# Refining an Antibody Fv on a Helical Face of ScpB

This site posed a mixed chemical problem. Greasy side chains on the target's helices sat close to acidic ones, and a small-residue loop offered mostly backbone. A binder had to bury oil, answer negative charge and follow that loop at once. The target was segregation and condensation protein B (ScpB) from Campylobacterales, a partner of the SMC complex that helps organize bacterial chromosomes. Every structure and outcome below was computed, not measured; the binding effects are plausible, but they are only predictions.

Target sequence: MNDEEINIMVLLLAISKMENNETLKDVMFQLENAGAFSLKESKKLIKELKNNKLIIDDKLSFSGIQKAKEAEKFFKI

Starting antibody, heavy chain (HC) and light chain (LC): VH: EVKLVESGPELKKPGETVKISCKASGFNEYIDNINWVKQAPGKGLKWMGWIRLSKSQTTYADDFKGRFAFSLETSASTAYLQINNLKNEDTATYFCARLDVIGGALDYWGQGTTLTVSS VL: DIVMTQAPATLSVTPGDRVSLSCRASQSIGKYLYWYQQKSHESPRLLLKYAKKPASGIPSRFSGSGSGSDFTLTINSVEPEDVGMYYCQNNYPGLVTFGGGTKLEIK

In silico complex, binder last:
């Protein structure tokens, strides 16, 4: 599994834990500050996730939720 | 079960170098990093920066850009804090702590390493 | 450069009191505030994340409120074991910053 695949899993999992008044921007800044990956990388991955319909209207789609569950299992969290 | 065990107390003189270790177990190398936090005697907590376990990528707080270096020995699951050209003001307890990059919290802490720098 | 200001510096209480510890950020940090307890000669312990979510194993007497720039840690009924330092910490929109701390002590 390459670094981009890992970062996608991290991003999906982080989005899956968003609260109602939180934005994708909040998640991306938090990930950068925590040392996951840059804001630039997050923006690239968000575009990809939207193109693949894993994110719709700034929320996880059903398939996005399933991918986040796979990520949770992979990280054993 | 995340566990962080730091090296023992250090007594040094100004101008010397110290290397403090933080042995990490139970970490997920993909989503965890090690943060270093300084606490001078009787003072509050001061964040020094972090090192990402998967890539040895580092970030330093402004006050710690210079004489301070984080490193990682992945084969031993051990992070290091090196302080060069020690000064009396470096006298403090140094904590390592896990930051879960998804949760954003410092949820597991080492026991602290006390460093005393005196003539 | 975000400044985290905690008040009061020292809080002297009687067991059973309901107490509130203040943490103010110099600019909005949303919900990205974390509370820690540090007892004498111990490592810090995570109490609350996202301003109000208890960490695992934290007694229910600890609760948090606030968002944006003004946050409060409330201890509903103080116990003698709660003596120690309390720190707030943010990591948004900048890097990690701790407040100066509030010392909780028993009269």
């Amino acid at each position: 599994m390459n670094d981009e695949e890992i970062n996608i899993m991290v991003l999906l999992l982080a989005i899956s834990k968003m609260e109602n008044n939180e934005t994708l921007k909040d998640v991306m800044f938090q990930l950068e500050n925590a040392g996951a990956f840059s804001l630039k990388e997050s923006k690239k991955l968000i575009k990809e996730l939207k193109n693949n319909k894993l994110i719709i209207d700034d929320k996880l789609s059903f398939s996005g939720i399933q991918k986040a569950k796979e990520a949770e299992k992979f990280f054993k969290i | 079960e995340v566990k962080l065990v730091e090296s023992g107390p250090e007594l040094k003189k100004p101008g010397e170098t110290v290397k403090i270790s933080c042995k990490a177990s139970g970490f997920n190398e993909y989503i965890d990093n090690i943060n270093w936090v300084k606490q001078a005697p009787g003072k509050g907590l001061k964040w020094m920066g972090w090192i990402r376990l998967s890539k040895s990528q580092t970030t330093y707080a402004d006050d710690f850009k210079g004489r301070f270096a984080f490193s990682l020995e992945t084969s031993a699951s051990t992070a290091y804090l090196q302080i060069n050209n020690l000064k009396n003001e470096d006298t403090a307890t140094y904590f390592c702590a896990r930051l879960d990059v998804i949760g954003g919290a410092l949820d597991y802490w080492g026991q602290g390493t006390t460093l005393t720098v005196s003539s | 450069d975000i400044v985290m200001t905690q008040a009061p510096a020292t809080l002297s209480v009687t067991p059973g009191d309901r107490v509130s510890l203040s943490c103010r950020a110099s600019q909005s940090i949303g919900k990205y505030l974390y509370w820690y307890q540090q007892k004498s000669h111990e490592s810090p312990r995570l109490l609350l994340k996202y301003a109000k979510k208890p960490a695992s194993g934290i007694p229910s007497r600890f609760s948090g409120s606030g968002s944006g720039s003004d946050f409060t840690l409330t201890i509903n009924s103080v116990e003698p074991e709660d003596v120690g330092m309390y720190y707030c910490q943010n990591n948004y929109p900048g890097l990690v910053t701790f407040g100066g701390g509030t010392k909780l002590e028993i009269k």

Numbers run straight along each chain, not by an antibody numbering scheme. In the starting model, HC Tyr30 and Ile31 lay on the target's Phe75, while HC Ile102 covered Leu13 and Ala14. HC Lys55 paired with Asp3, and LC Lys31 with Glu22. The LC third loop followed the target's Asn33 through its own backbone. A round's substitutions joined the working design only if the result was predicted to bind better.

## The Phenylalanine Patch and the Glu22 Edge

Round one combined HC Y30W, HC L99F, LC K31N and LC L95F. The variant was predicted to bind about the same, so the working design stood. HC Trp30 still covered the target's Ile6, Phe74 and Phe75, and HC Phe99 still met Ala34. LC Asn31 lost the salt bridge to Glu22, and LC Phe95 made no lasting contact. One large aromatic had replaced another at HC 30, which probably preserved that patch.

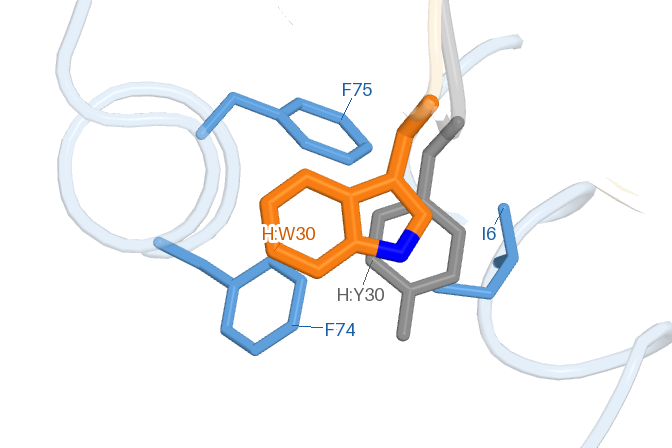
HC Y30W beside target Ile6, Phe74 and Phe75, with the old side chain gray, the new one orange and target residues blue. Throughout, dashed lines are the polar contacts of just the one model drawn; the discussion ignores those that don't recur across predictions.

Round two tried HC Y30M, HC G104A and LC K31R. No real change in binding was predicted, and nothing was carried forward. HC Met30 kept Ile6 and Phe74 but let go of Phe75, while HC Ala104 settled on Gln30. LC Arg31 held Glu22 just as lysine had, as expected when one positive charge replaces another.

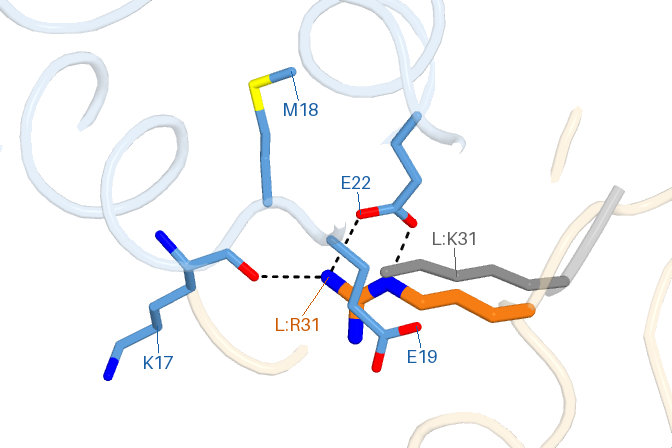
LC K31R near target Lys17, Met18, Glu19 and Glu22.

In round three, LC Y32R stood alone. Predicted binding was again level, and the working design was kept. Tyr32 had hydrogen-bonded to the target's Glu22 and rested on Asp26 and Gln30; Arg32 formed a salt bridge with Glu22 and stayed on Gln30. Neighboring LC Lys31 lost its own link to Glu22, so one positive charge had probably just taken over from another.

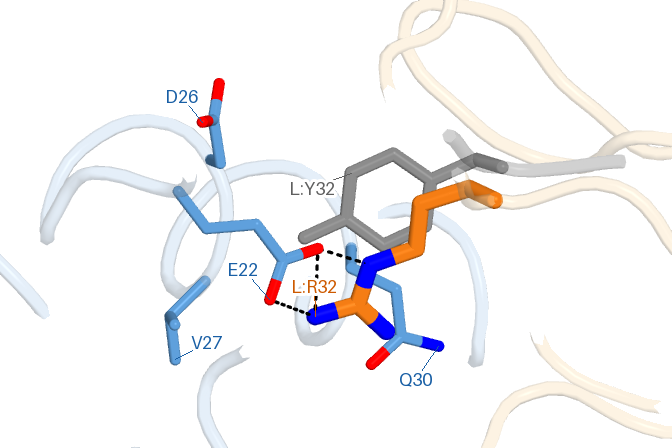
LC Y32R with target Glu22, Asp26, Val27 and Gln30.

Round four joined HC I31M, HC R52T and LC Y32H. The trio was predicted to bind about as well as its parent and was set aside. HC Met31 reached the target's Leu13 and Ile77 as well as Phe75. HC Thr52 gave up arginine's hydrogen bond to the Gly35 backbone, and LC His32 lost the one to Glu22. The greasy gain may have offset the polar losses.

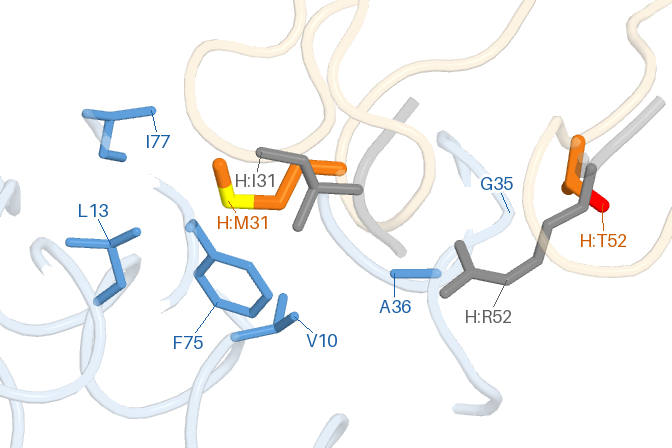
HC I31M and R52T around target Val10, Leu13, Gly35, Ala36, Phe75 and Ile77.

## The Light Chain Along Asn33 and Glu22

Round five tested LC N91D by itself. It was predicted to bind no differently, and Asn91 stayed. Aspartate added a hydrogen bond to the target's Gln30 and kept the one to Asn33. That second bond came from the binder's backbone, which probably explains why it survived a new side chain.

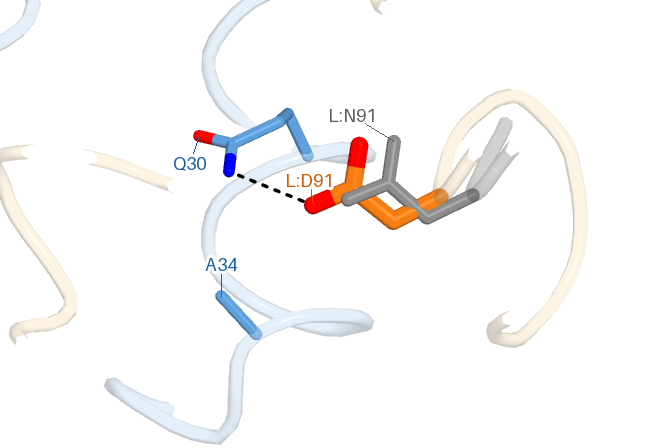
LC N91D with target Gln30 and Ala34.

Round six put histidine at the same place, LC N91H. Once more the predicted binding was about equal, and the working design did not move. The backbone bond to the target's Asn33 persisted, and the larger ring also lay against that residue. Nothing in the contacts shows why this extra touch brought no benefit.

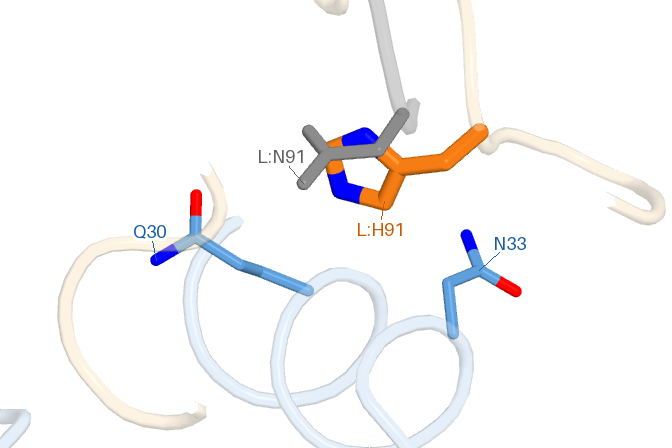
LC N91H with target Gln30 and Asn33.

Round seven returned to LC 31 with K31L. Although this exchanged charge for grease, binding was predicted to be about the same; the lysine was retained. The salt bridge to the target's Glu22 vanished, and Leu31 only grazed Asn21. The pairing was probably worth little, perhaps because it lay at an edge open to water.

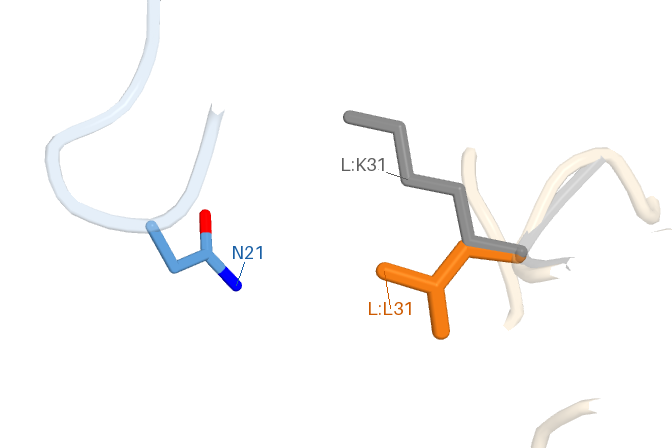
LC K31L near target Asn21, with the old binder laid onto the new pose.

## Where the Two Third Loops Meet the Target

Round eight brought HC L99P, LC P93I and LC G94P together. The combination was predicted to bind worse and was dropped. HC Leu99 had covered the target's Ala34, and LC 93 and 94 had each given a backbone hydrogen bond to Asn33. The variant yielded no trustworthy model, so new contacts cannot be described. Proline's rigid ring may have disturbed one or both loops, but the three changes were not separated.

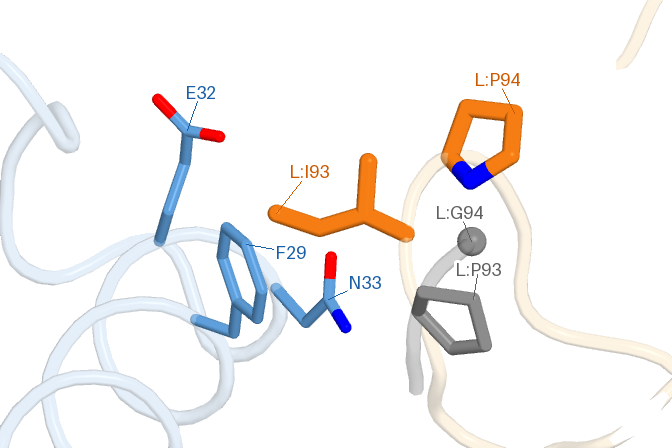
LC P93I and G94P near target Phe29, Glu32 and Asn33.

Round nine changed four positions: HC R52W, HC V101E, LC N91T and LC Y92S. It was predicted to bind far worse, leaving the working design as it was. HC Val101 had nestled on the target's Ala34 and Ala36, where a charged glutamate would probably be poorly matched. LC Tyr92 had also bonded to Asp26 and covered Phe29. With no reliable pose, blame could not be divided.

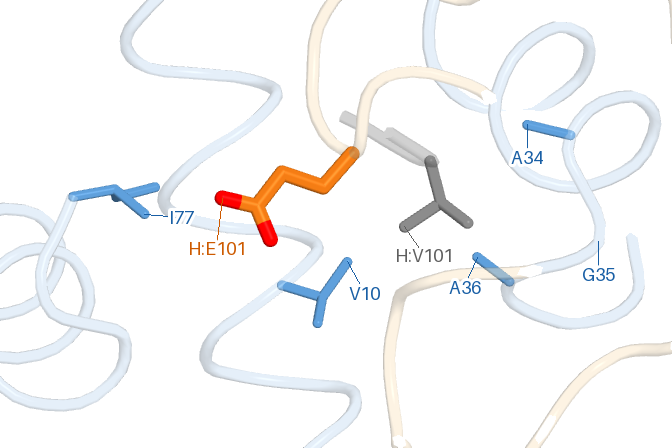
HC V101E, laid onto the earlier design's pose, near target Val10, Ala34, Gly35, Ala36 and Ile77.

Round ten made HC Y30T, LC Y34W and LC Y92I. This variant, too, was predicted to bind far worse, and it was discarded. HC Thr30 was probably too small and polar to replace tyrosine over the target's Ile6, Phe74 and Phe75. LC Tyr34 had made no steady contact, while LC Tyr92 had touched Asp26 and Phe29. Again the model was unreliable and the culprit unresolved.

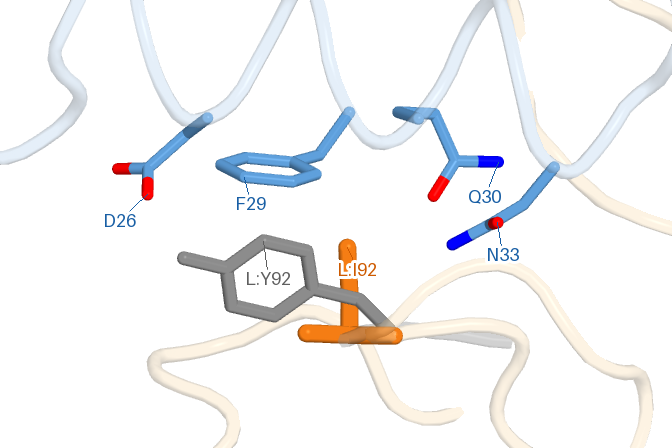
LC Y92I, laid onto the earlier design's pose, near target Asp26, Phe29, Gln30 and Asn33.

## The Light Chain Between Asp26 and Glu32

Round eleven tried LC Y32V alone. Predicted binding was about the same, and Tyr32 remained. Valine lost tyrosine's contacts with the target's Glu22, Asp26 and Gln30, and LC Lys31 let go of Glu22. In return, LC Asn91 and Tyr92 settled on Asn33, which may have balanced the account.

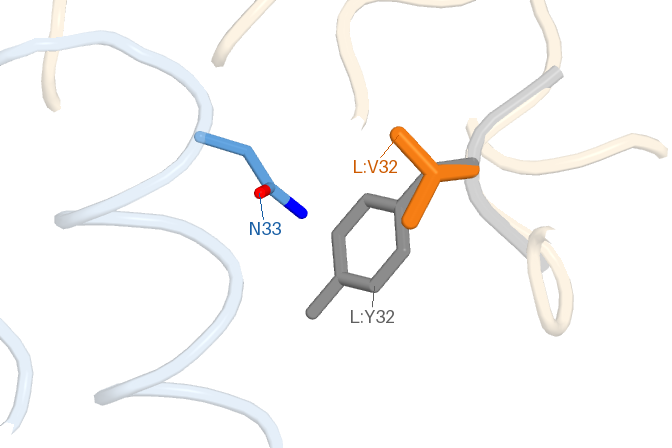
LC Y32V near target Asn33, with the old binder laid onto the new pose.

Round twelve isolated LC Y92I. It was predicted to bind better and became the working design. The hydrogen bond to the target's Asp26 and the contact with Phe29 disappeared, but Ile92 lay against Asn33, as did LC Asn91, and LC Tyr32 took over Phe29. The smaller, greasy side chain probably let its neighbors fit more closely. Since it helped alone, round ten's failure must have involved its partners.

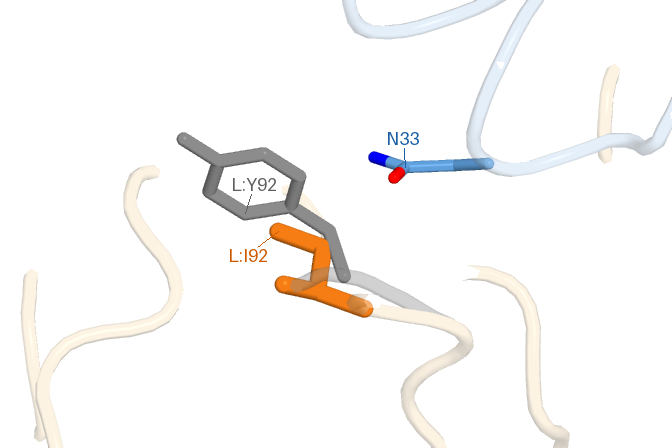
LC Y92I near target Asn33, with the old binder laid onto the new pose.

Round thirteen added HC N33L, LC G30E and LC P93K. Together they were predicted to bind better still, and all three were carried forward. HC Leu33 gave up asparagine's bond to the target's Ala34 backbone. LC Glu30 came near Asp26, an apparently unhelpful meeting of like charges. LC Lys93, however, lay along Glu32 and bonded to Asn33 through its backbone. Opposite charge at Glu32 is a plausible source of the gain, though no single change was tested.

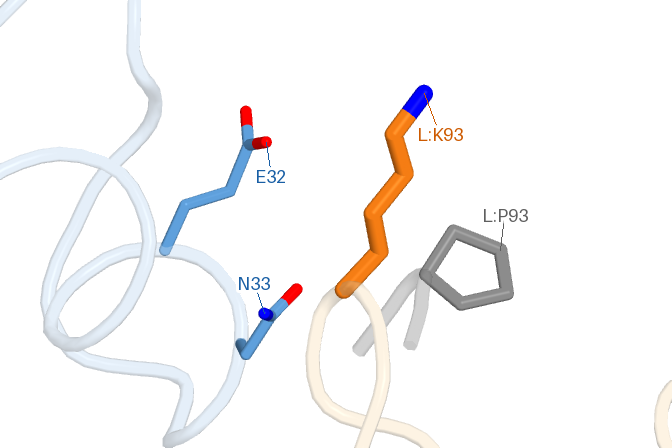
LC P93K with target Glu32 and Asn33.

## The Heavy Chain's Greasy Core and the Asn33 Loop

Round fourteen grouped HC I31L, HC I102L, HC G103E and LC L33V. The set was predicted to bind better, and it was adopted. HC Leu31 spread from the target's Phe75 to Val10 and Ile77; HC Leu102 kept Leu13 and Ala14 but left Val10. HC Glu103 barely met Gln30, and LC Val33 touched nothing steadily. The broader greasy contact at HC 31 may have helped, but the credit is shared.

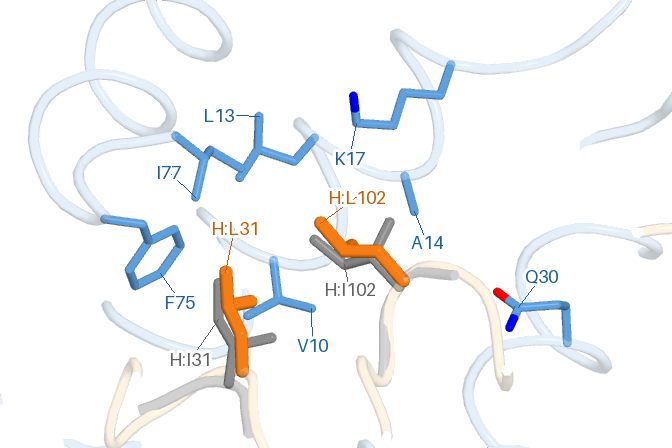
HC I31L and I102L among target Val10, Leu13, Ala14, Lys17, Gln30, Phe75 and Ile77.

Round fifteen placed glutamate at LC 91, N91E. The model was predicted to bind worse, so asparagine was kept. Glu91 touched the target's Asn33 and gained Ala34, yet the backbone bond between LC Gly94 and Glu32 was lost. That loss may have mattered. Charge alone is a weak explanation, because aspartate had been tolerated here in the earlier design.

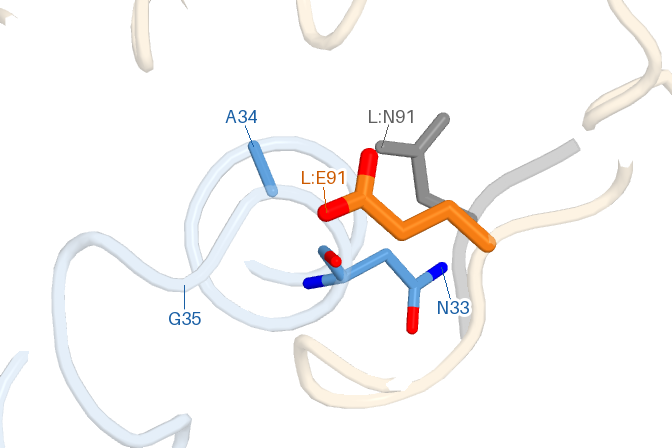
LC N91E with target Asn33, Ala34 and Gly35.

Round sixteen combined HC L31M, HC K55Q, LC N91G and LC K93N. Predicted binding worsened, and none was retained. HC Met31 lost the target's Ile77, HC Gln55 lost the salt bridge to Asp3, and LC Asn93 no longer lay on Glu32. LC Gly91 barely reached Asn33. Removing two positive charges beside acids was probably costly, although the substitutions were never separated.

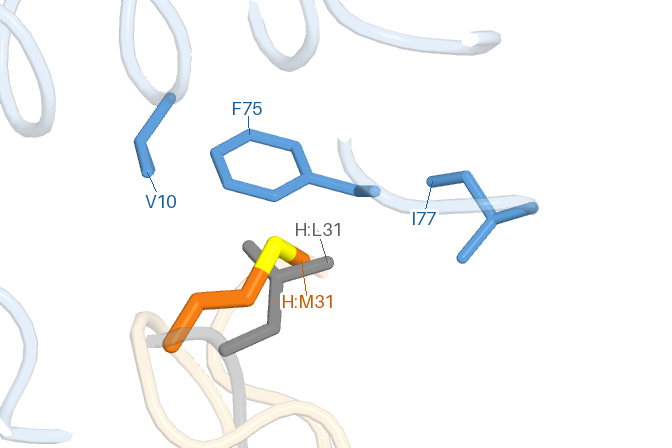
HC L31M with target Val10, Phe75 and Ile77.

Round seventeen tested HC L99F alone. It was predicted to bind worse, and Leu99 stayed. Phenylalanine still covered the target's Ala34, but HC Val101 lost its backbone bond to Gln30. The bulkier ring may have shifted the loop. The same change had passed without harm in round one's mixture, so its cost seemed to depend on context.

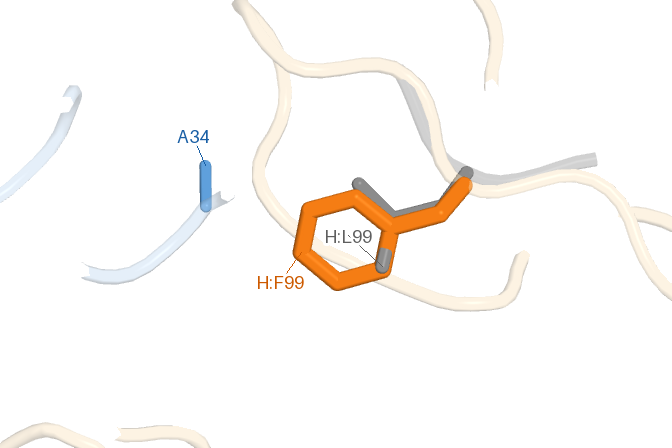
HC L99F beside target Ala34.

Round eighteen joined HC L99P, HC L102F, LC E30I and LC Y32W. The group was predicted to bind worse and was rejected. HC Pro99 lost the target's Ala34, while HC Phe102 added Val10 and LC Trp32 added Phe29. LC Ile30 removed the like-charge contact with Asp26, without rescuing the whole. The lost Ala34 contact may have contributed, but the mixture hides each share.

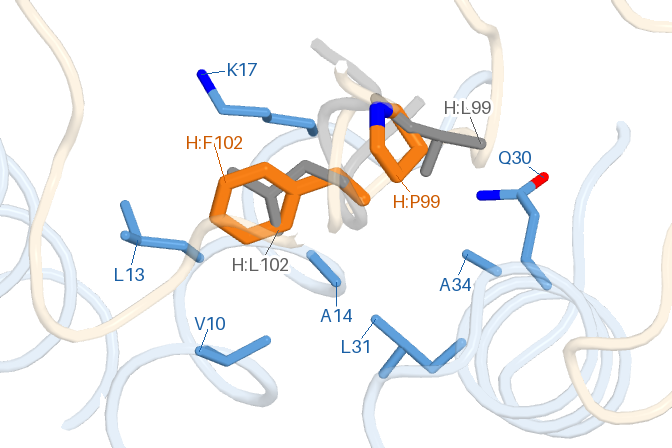
HC L99P and L102F near target Val10, Leu13, Ala14, Lys17, Gln30, Leu31 and Ala34.

The working design from round fourteen was therefore the overall best, and it was predicted to bind far better than the starting antibody.

Final antibody, heavy chain and light chain: VH: EVKLVESGPELKKPGETVKISCKASGFNEYLDLINWVKQAPGKGLKWMGWIRLSKSQTTYADDFKGRFAFSLETSASTAYLQINNLKNEDTATYFCARLDVLEGALDYWGQGTTLTVSS VL: DIVMTQAPATLSVTPGDRVSLSCRASQSIEKYVYWYQQKSHESPRLLLKYAKKPASGIPSRFSGSGSGSDFTLTINSVEPEDVGMYYCQNNIKGLVTFGGGTKLEIK

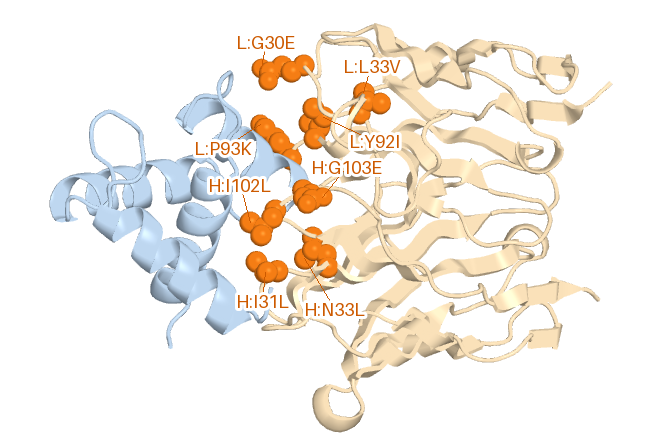
The whole final complex, with the target pale blue, the binder pale orange and the changed side chains as orange spheres.

## What This Target Wants From a Binder

The predictions favored a greasy heavy-chain center. HC 30 kept its place with large side chains, while threonine appeared only in a failed mixture. Leucine at HC 31 and 102 belonged to an improved set, covering the target's Val10, Leu13, Ala14, Phe75 and Ile77. At HC 99, leucine over Ala34 was the safest choice: phenylalanine alone was unfavorable in the later design, and proline appeared only in losing groups. A charge at HC 101 remained suspect, not proven harmful.

Around the edge, the predictions favored lysine at HC 55 facing Asp3 and at LC 93 facing Glu32, though both lessons came from mixtures. The Glu22 pairing at LC 31 looked dispensable. LC 32 tolerated several chemistries, so its tyrosine was not essential.

Along the Asn33 loop, isoleucine at LC 92 had the clearest support, having helped alone. Asparagine suited LC 91, where glutamate was unfavorable in the later design. Keeping glycine at LC 94 seemed prudent, since its backbone met the target and proline there came only with a predicted loss. The glutamate at LC 30 came along with a winning group; its closeness to Asp26 is a reason for caution, not a feature to copy.